Target, small ribosomal subunit protein uS17 from unclassified Candidatus Omnitrophota: MEAMSRRKHKIGIVVSDSMEKTIVVRIGRSAKHPVYGRIMSKSRKVMAHDEKKEAKAGDRVSIEETRPLSKNKRWRLIEVLK

Starting antibody Fv, with heavy (HC) and light (LC) chains each numbered sequentially: VH: EVQLQESGPSLVKPSQTLSLTCSVTGDSITSSSSSWIRKFPGNKLEYMGYINEYGGTDYHPSLKSRISITRDTSKNQYYLQLNSVTTEDTATYYCARFYLRYWGQGTSVTVSS VL: DIVLTQSPATLSVTPGDSVSLSCRASQSVDFLLHWYQQKSHESPRLLIKYAAYRNSGIPSRFSGSGSGTDFTLSINSVETEDFGMYFCQQDYSDLWTFGGGTKLEIK

Structure prediction before any mutation:
Amino acid sequence: MEAMSRRKHKIGIVVSDSMEKTIVVRIGRSAKHPVYGRIMSKSRKVMAHDEKKEAKAGDRVSIEETRPLSKNKRWRLIEVLK
Amino acid sequence: EVQLQESGPSLVKPSQTLSLTCSVTGDSITSSSSSWIRKFPGNKLEYMGYINEYGGTDYHPSLKSRISITRDTSKNQYYLQLNSVTTEDTATYYCARFYLRYWGQGTSVTVSS
Amino acid sequence: DIVLTQSPATLSVTPGDSVSLSCRASQSVDFLLHWYQQKSHESPRLLIKYAAYRNSGIPSRFSGSGSGTDFTLSINSVETEDFGMYFCQQDYSDLWTFGGGTKLEIK
């Protein structure tokens, strides 16, 4: 990531904590479908760095975008929300 | 324990450059983004900008032409430079870090002839 | 810019009253809305993060709720030390913004 890039801040749910110092986090929110009117969830999964191994699957977490830490890891854990 | 302390002049003349220092102890400035905020007379808060842990910056659009935020990682300090000040820049200036979780005590700056 | 509108501008209460302070965002900020207290001659203090999570050391009489555009800070049984300014702040967008504040004062 470039030194002047803006960084996003997201809240999500940890869906996997089995990788070394890496969590998979689902981010997203509900969206109303324009035709059917019911709420439909829109989400994606991102990989985040968890240096201190603080987060577990099922945890609600705050994450931020960072420079790439690996090919697929561009986020890091800010904190576990309790 | 993370502590932040602002320092710099309390009085600056119009058209001059305001320069402030934030000294950080208890944490490295490379561990999170470092920000400047100001509070105007009348209790209005304005986020001015940040410098991230990699040295990248982003600024409030209204200030972009005259603001600079820099750092010295060896001193664990970061700085505000605001050029061409007017009386409208009179405010209390705060440094803050980690998504505004840690705040300095603030320093009052008056811009006056 | 995301504008945060706080109401009321001033809230006069007697200690022991319970109060609610409102913050409305001009567009959704999801849960990325935070509440700060600022007493006279002090720097802002983070009270509530992510709409509803109390910061460490904050008394349980403070609570937050809401998401999207409508947020509330509640103080159950106001104490004399609670008088001062309260600000909401969002960090959802690239440009972080604050509300105009609510002054909590003794009646």
């Amino acid at each position: 990531m470039e030194a002047m890039s803006r960084r996003k801040h997201k809240i999500g749910i940890v869906v996997s904590d089995s990788m070394e110092k890496t969590i998979v986090v689902r981010i997203g929110r509900s969206a109303k479908h324009p035709v059917y009117g019911r709420i439909m969830s829109k989400s994606r999964k991102v990989m985040a760095h968890d240096e201190k191994k603080e987060a577990k699957a099922g945890d609600r977490v705050s994450i931020e975008e960072t420079r790439p830490l690996s090919k697929n890891k561009r986020w890091r854990l800010i904190e576990v929300l309790k | 324990e993370v502590q932040l302390q602002e320092s710099g002049p309390s009085l600056v003349k119009p058209s001059q450059t305001l320069s402030l220092t934030c000294s950080v102890t208890g944490d490295s400035i490379t561990s999170s983004s470092s920000s400047w905020i100001r509070k105007f007379p009348g209790n209005k808060l304005e986020y001015m900008g940040y410098i991230n842990e990699y040295g990248g910056t982003d600024y409030h659009p209204s200030l972009k032409s005259r603001i600079s935020i820099t750092r010295d990682t060896s001193k664990n300090q970061y700085y505000l430079q605001l050029n061409s000040v007017t009386t409208e820049d009179t405010a209390t200036y705060y440094c803050a870090r980690f998504y505004l979780r840690y705040w300095g005590q603030g320093t009052s700056v008056t811009v006056s002839s | 810019d995301i504008v945060l509108t706080q109401s009321p501008a001033t809230l006069s209460v007697t200690p022991g009253d319970s109060v609610s302070l409102s913050c409305r965002a001009s567009q959704s900020v999801d849960f990325l809305l935070h509440w700060y207290q600022q007493k006279s001659h002090e720097s802002p203090r983070l009270l509530i993060k992510y709409a509803a999570y109390r910061n460490s050391g904050i008394p349980s009489r403070f609570s937050g709720s809401g998401s999207g555009t409508d947020f509330t800070l509640s103080i159950n049984s106001v104490e004399t030390e609670d008088f001062g300014m309260y600000f909401c702040q969002q960090d959802y967008s690239d440009l972080w913004t604050f509300g105009g504040g609510t002054k909590l004062e003794i009646k």

All structures and binding outcomes here are computer predictions, not measurements.

## Round 1: LC 30

Does LC p.Asp30Glu make this binder stickier to the target?

Result: No, it is predicted to be about equally sticky. Asp30, in CDR-L1, has no steady contact, while the longer glutamate reaches target Lys10 and forms a salt bridge. Such a pair may gain little because both charges are already well solvated by water. The starting design remains the reference, the best design so far.

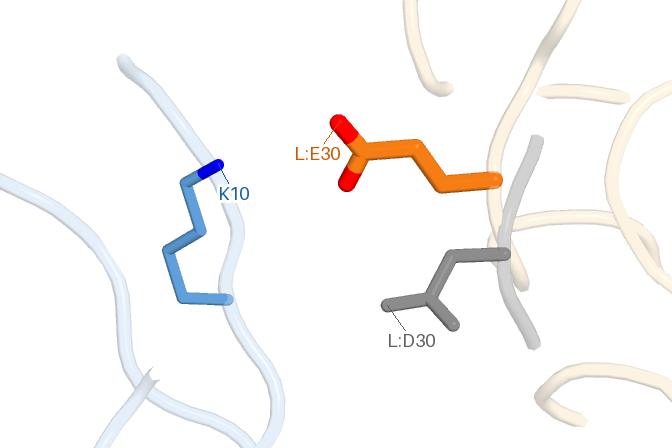
LC p.Asp30Glu beside target Lys10, with the old side chain in gray, the new one in orange and the target's residues in blue. The close-ups each come from a single predicted structure, whose polar contacts are dashed; the description keeps to bonds found in a majority of the models.

## Round 2: LC 31

Which direction does the predicted affinity move with LC p.Phe31Leu?

Result: Upward. Phe31, in CDR-L1, only grazes target Ile11, whereas leucine packs against both Ile11 and Arg60. A smaller, branched side chain probably fits this strand surface better than a flat ring. Elsewhere, HC Asn52 gains a hydrogen bond to the target's Met4 backbone, and LC Tyr50 stops packing on target His9. This design becomes the reference.

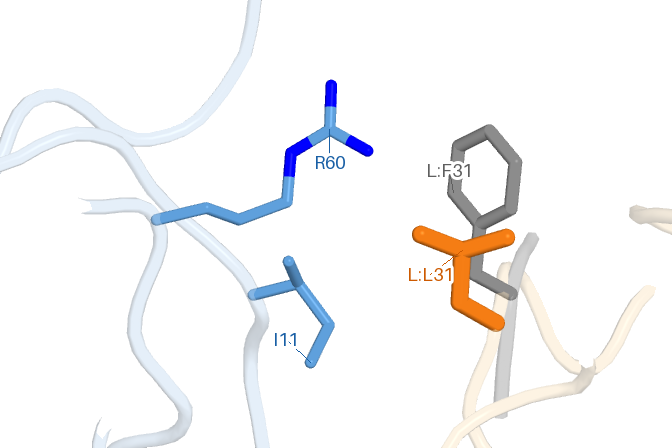
LC p.Phe31Leu with target Ile11 and Arg60.

## Round 3: HC 33, LC 32 and LC 93

Up, down or flat: predicted binding after HC p.Ser33Tyr, LC p.Leu32Phe and LC p.Ser93Thr?

Result: Down, by a lot. HC Tyr33 hydrogen-bonds and packs with target Arg7, where serine had no steady contact. LC Phe32 adds target Lys10 to leucine's contacts with His9 and Ile11, and LC 93 stays unengaged. However, LC Leu31 loses target Arg60. The neighboring ring may crowd it, though no single mutation can be blamed. The reference stands.

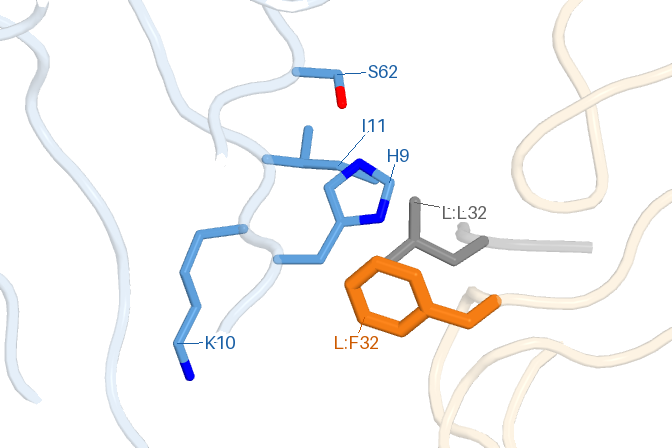
LC p.Leu32Phe with target His9, Lys10, Ile11 and Ser62.

## Round 4: HC 54, 55 and 99

What's the predicted binding outcome of HC p.Tyr54Trp, p.Gly55Tyr and p.Tyr99Phe?

Result: No meaningful shift. In CDR-H2, Trp54 keeps tyrosine's packing on target Arg67 and adds Thr66, while Tyr55 finds no steady partner. In CDR-H3, Phe99 still packs on target His9, Glu64 and Ile78 but lacks the hydroxyl that bonded to Glu64. That bond seems dispensable, unless the other changes offset its loss. None is kept.

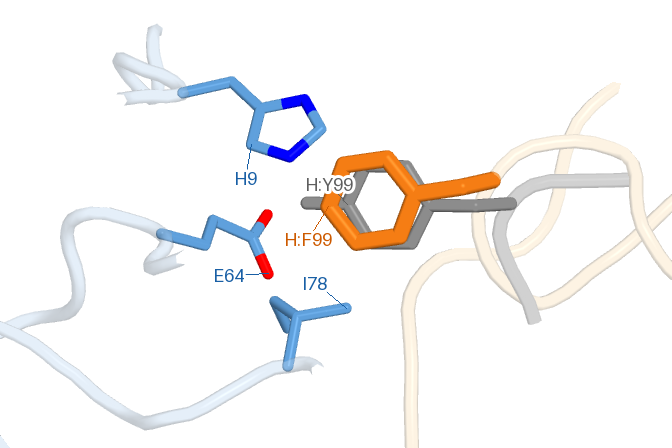
HC p.Tyr99Phe with target His9, Glu64 and Ile78.

## Round 5: HC 57, 99 and 101

Do HC p.Thr57Tyr, p.Tyr99Lys and p.Arg101Glu make the binder stickier?

Result: No, it is predicted to be far less sticky. The model cannot place this variant reliably, so only the old contacts offer clues. Thr57 merely brushed target Ser5, but Tyr99 covered target His9, Glu64 and Ile78, and Arg101 paired with target Glu79. Putting glutamate opposite Glu79 is a plausible, though unisolated, cause. All three are dropped.

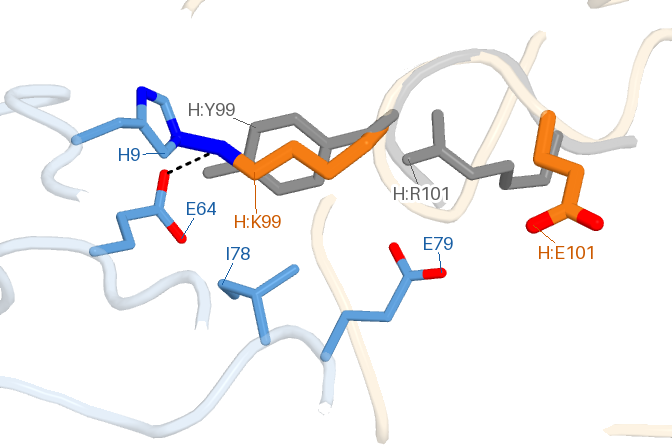
HC p.Tyr99Lys and p.Arg101Glu with target His9, Glu64, Ile78 and Glu79.

## Round 6: HC 53, HC 101 and LC 31

Which way does the modelled affinity move with HC p.Glu53Leu, HC p.Arg101Leu and LC p.Leu31Phe?

Result: Steeply downward. No convincing bound arrangement emerges. Leucines cannot replace the salt bridges from HC Glu53 to target Arg7 and Arg76, or from HC Arg101 to target Glu79, and LC Phe31 undoes the gain of round 2. Any of these could contribute. The reference is unchanged.

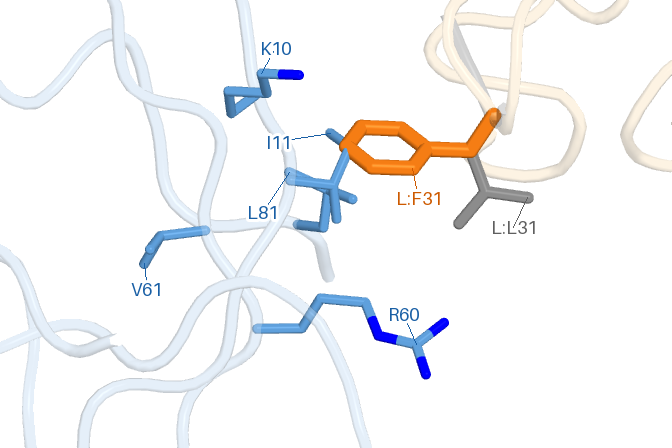
LC p.Leu31Phe, laid onto the earlier design's pose, with target Lys10, Ile11, Arg60 and Leu81.

## Round 7: LC 31

Up, down or flat: computed binding after LC p.Leu31Tyr?

Result: Far down. Swapping out the leucine that packs on target Ile11 and Arg60 is enough to leave the complex without a trustworthy pose. With phenylalanine also trailing leucine, this spot appears to suit a compact aliphatic group better than an aromatic ring. Leucine stays.

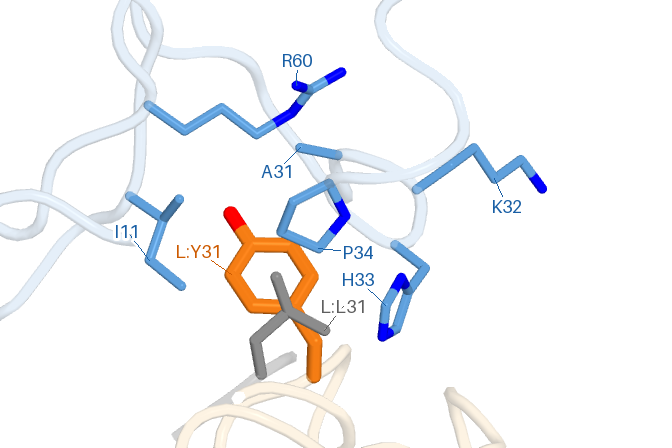
LC p.Leu31Tyr with target residues including Ile11, His33 and Arg60.

## Round 8: HC 99

What does HC p.Tyr99Arg do to predicted binding?

Result: Nothing meaningful. Arginine trades tyrosine's hydrogen bond to target Glu64 for a salt bridge, and both packs and hydrogen-bonds with target His9. Neither it nor HC Phe98 now packs on target Ile78, so polar gains may be cancelling lost hydrophobic contact. The reference keeps tyrosine.

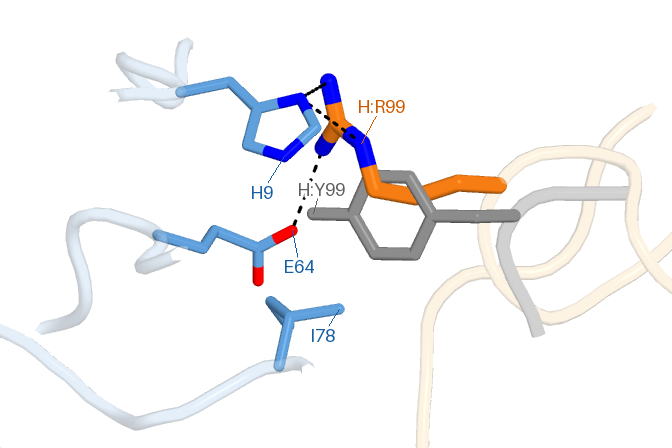
HC p.Tyr99Arg with target His9, Glu64 and Ile78.

## Round 9: HC 54, HC 99 and LC 32

Is the binder stickier with HC p.Tyr54Asp, HC p.Tyr99Asn and LC p.Leu32Gln?

Result: No, it is predicted to be less sticky. HC Asp54 swaps packing on target Arg67 for salt bridges to Arg7 and Arg67. The short HC Asn99 keeps target His9 but loses Glu64 and Ile78. LC Gln32 bonds to the target's His9 backbone instead of packing on His9 and Ile11, and LC Tyr50 loses its hydrogen bonds to target Ser62 and Glu79. The new polar contacts apparently cannot cover these losses, and the set is discarded.

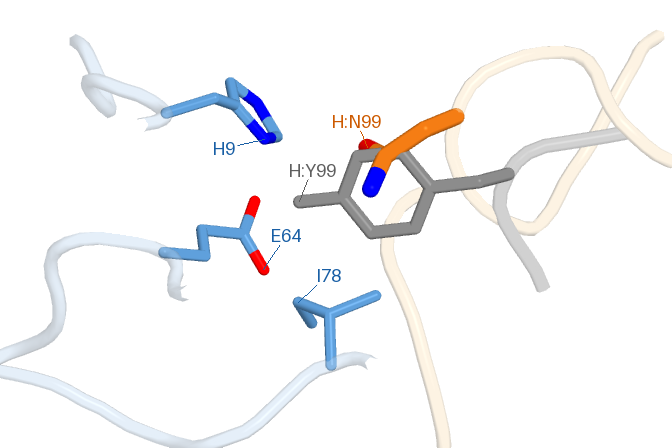
HC p.Tyr99Asn with target His9, Glu64 and Ile78.

## Round 10: HC 33, HC 52 and LC 30

Which direction does the expected affinity take with HC p.Ser33Tyr, HC p.Asn52Asp and LC p.Asp30Glu?

Result: Upward. HC Tyr33, in CDR-H1, packs and hydrogen-bonds with target Arg7 and Glu64, where serine made no steady contact. HC Asp52 gives up asparagine's hydrogen bond to the target's Met4 backbone and its packing on Arg7. LC Glu30 again pairs with target Lys10.

The pose shifts, and HC Tyr54 and Thr57 gain bonds to the target backbone. Tyr33 is an appealing explanation, but it is not isolated, and it also appeared in round 3. All three mutations enter the reference.

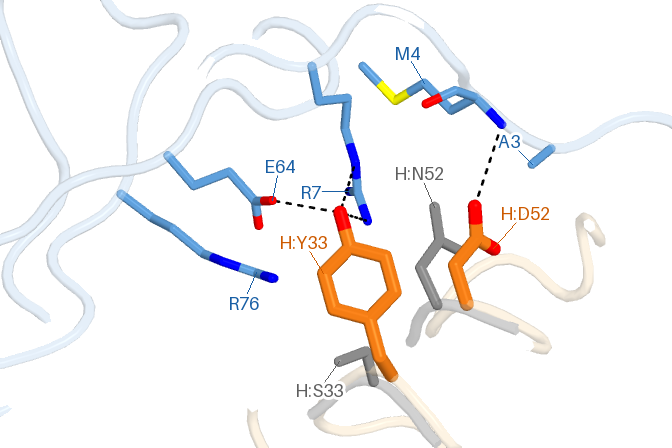
HC p.Asn52Asp and p.Ser33Tyr with target Ala3, Met4, Arg7, Glu64 and Arg76.

## Round 11: HC 101

Up, down or flat: predicted binding after HC p.Arg101Ser?

Result: Down. Serine is short and neutral, and the salt bridge from CDR-H3 to target Glu79 disappears. The backbone bonds just gained by HC Tyr54 and Thr57 go too. This lone mutation suggests that the charge pair matters, in keeping with rounds 5 and 6. Arginine stays.

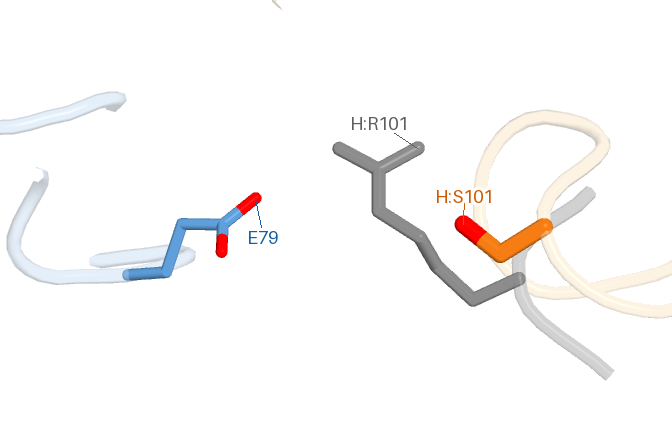
HC p.Arg101Ser with target Glu79.

## Round 12: HC 33, HC 58 and LC 50

What's the modelled binding outcome of HC p.Tyr33Arg, HC p.Asp58Glu and LC p.Tyr50Met?

Result: A large reduction. No dependable pose is found. LC Tyr50, in CDR-L2, packed on target Ile11, Ser62, Glu79 and Leu81, with hydrogen bonds to Ser62 and Glu79 that methionine is poorly equipped to replace. HC Arg33 would bring positive charge near target Arg7, while HC Asp58 had little contact to lose. The causes cannot be separated, and the reference holds.

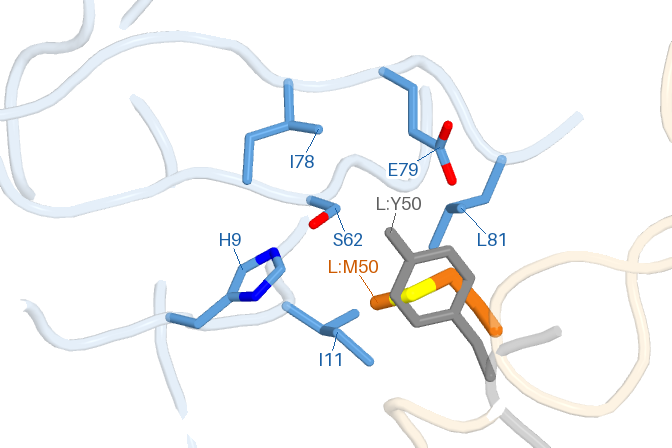
LC p.Tyr50Met with target residues including Ile11, Ser62, Glu79 and Leu81.

## Round 13: LC 93

Does LC p.Ser93Thr make the binder stickier?

Result: Yes, it is predicted to be stickier. Ser93, in CDR-L3, has no steady contact, but threonine, larger by a methyl group, packs on target Arg6 and Lys8. The pose shifts: LC Asp91 hydrogen-bonds to target His9 and HC Asp58 pairs with target Arg6, while HC Glu53 loses its bridge to target Arg7.

Threonine's preference for extended backbones may help CDR-L3 lie along the target strand. It made no steady contact in round 3, so context seems to matter. This is the new reference.

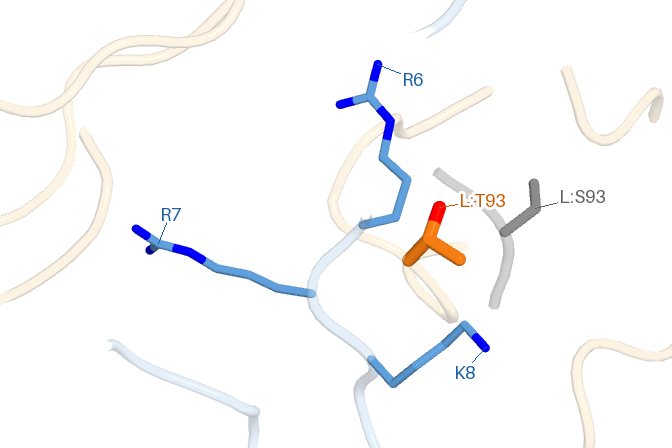
LC p.Ser93Thr with target Arg6, Arg7 and Lys8.

## Round 14: LC 32

Where does the predicted affinity go with LC p.Leu32Val?

Result: Nowhere; it stays about level. The shorter valine keeps target His9 but no longer reaches Ile11. LC Tyr50 gains a hydrogen bond to His9, while HC Tyr99 stops packing on it. A smaller aliphatic group seems tolerable here, but the reference retains leucine.

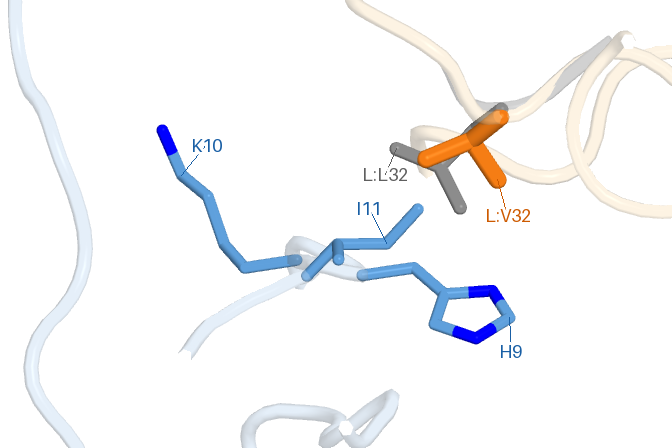
LC p.Leu32Val with target His9, Lys10 and Ile11.

## Round 15: HC 101, LC 53 and LC 92

Up, down or flat: computed binding after HC p.Arg101Ser, LC p.Tyr53Glu and LC p.Tyr92Ser?

Result: Sharply down. HC 101 again loses target Glu79. LC Glu53, in CDR-L2, still touches target Lys82 but lacks tyrosine's hydrogen bond to Arg60 and packing on Leu81. LC Ser92 keeps the backbone bond to target His9 but loses Lys8, and the pose shifts. The drop exceeds that of round 11, hinting that one or both tyrosines matter too. None is carried forward.

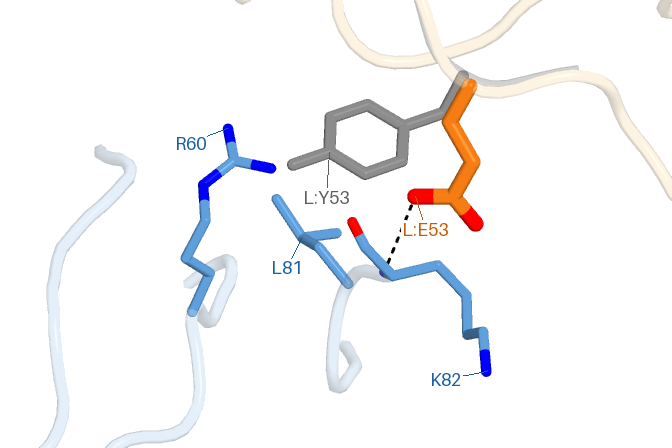
LC p.Tyr53Glu with target Arg60, Leu81 and Lys82.

## Round 16: HC 58, HC 101 and LC 53

What's the predicted binding outcome of HC p.Asp58Asn, HC p.Arg101Lys and LC p.Tyr53Phe?

Result: A large reduction. Neutral HC Asn58 loses the salt bridge to target Arg6, and HC Lys101, though positive, hardly reaches target Glu79. LC Phe53 keeps target Leu81 and Lys82 and packs on Arg60, but cannot hydrogen-bond to it. The pose shifts, and LC Asp91 and Tyr92 lose their bonds to target His9. These conservative swaps each remove a polar contact, and the losses may add up. The reference stands.

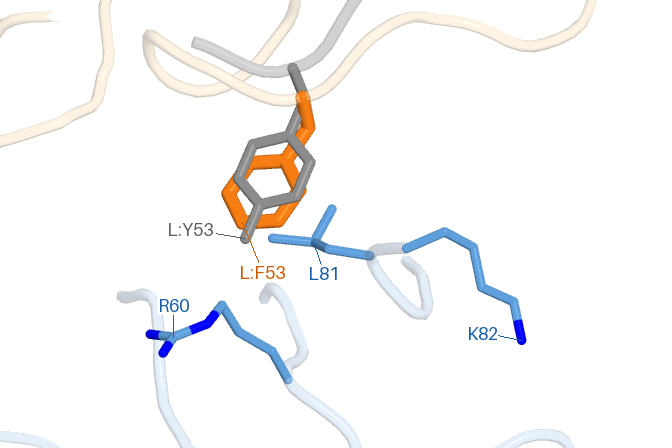
LC p.Tyr53Phe with target Arg60, Leu81 and Lys82.

## What this target wants

The best design is the round 13 reference, carrying HC p.Ser33Tyr and p.Asn52Asp with LC p.Asp30Glu, p.Phe31Leu and p.Ser93Thr. It is predicted to bind far better than the start, with moderate confidence in the modelled interface.

Final sequence: VH: EVQLQESGPSLVKPSQTLSLTCSVTGDSITSSYSSWIRKFPGNKLEYMGYIDEYGGTDYHPSLKSRISITRDTSKNQYYLQLNSVTTEDTATYYCARFYLRYWGQGTSVTVSS VL: DIVLTQSPATLSVTPGDSVSLSCRASQSVELLLHWYQQKSHESPRLLIKYAAYRNSGIPSRFSGSGSGTDFTLSINSVETEDFGMYFCQQDYTDLWTFGGGTKLEIK

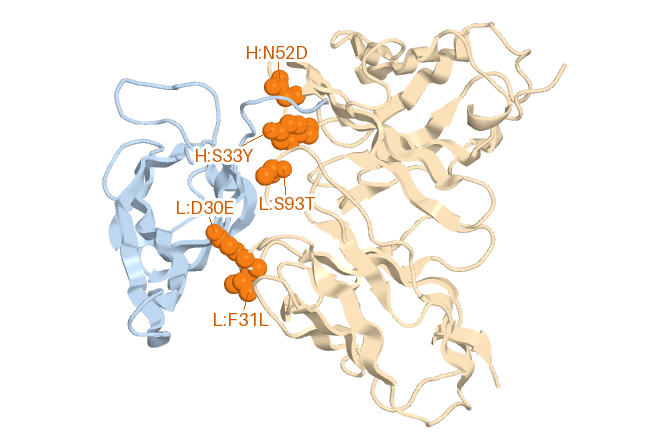
The whole final complex, with the target in pale blue, the binder in pale orange and side chains that differ from the start as orange spheres.

The predictions favor a binder that packs closely on the target's strands and meets the surrounding charges. Single mutations give the clearest support: leucine at LC 31 against target Ile11, threonine at LC 93 against target Arg6 and Lys8, and arginine at HC 101 opposite target Glu79. HC 99 suits a large side chain that reaches target His9 and Glu64, and LC 32 accepts leucine or valine.

With less direct evidence, they favor tyrosines at HC 33 (target Arg7 and Glu64), LC 50 (target Ile11, Ser62, Glu79 and Leu81), LC 53 (target Arg60, Leu81 and Lys82) and LC 92 (target Lys8). Acidic residues face the target's arginines: HC Asp52 meets Arg7, HC Glu53 meets Arg76, and HC Asp58 and LC Asp94 meet Arg6.

They argue against aromatic rings at LC 31, replacing HC Arg101, and trading several packing side chains for small or polar ones at once. An extra salt bridge alone, as at LC 30 or HC 99, brings no predicted gain.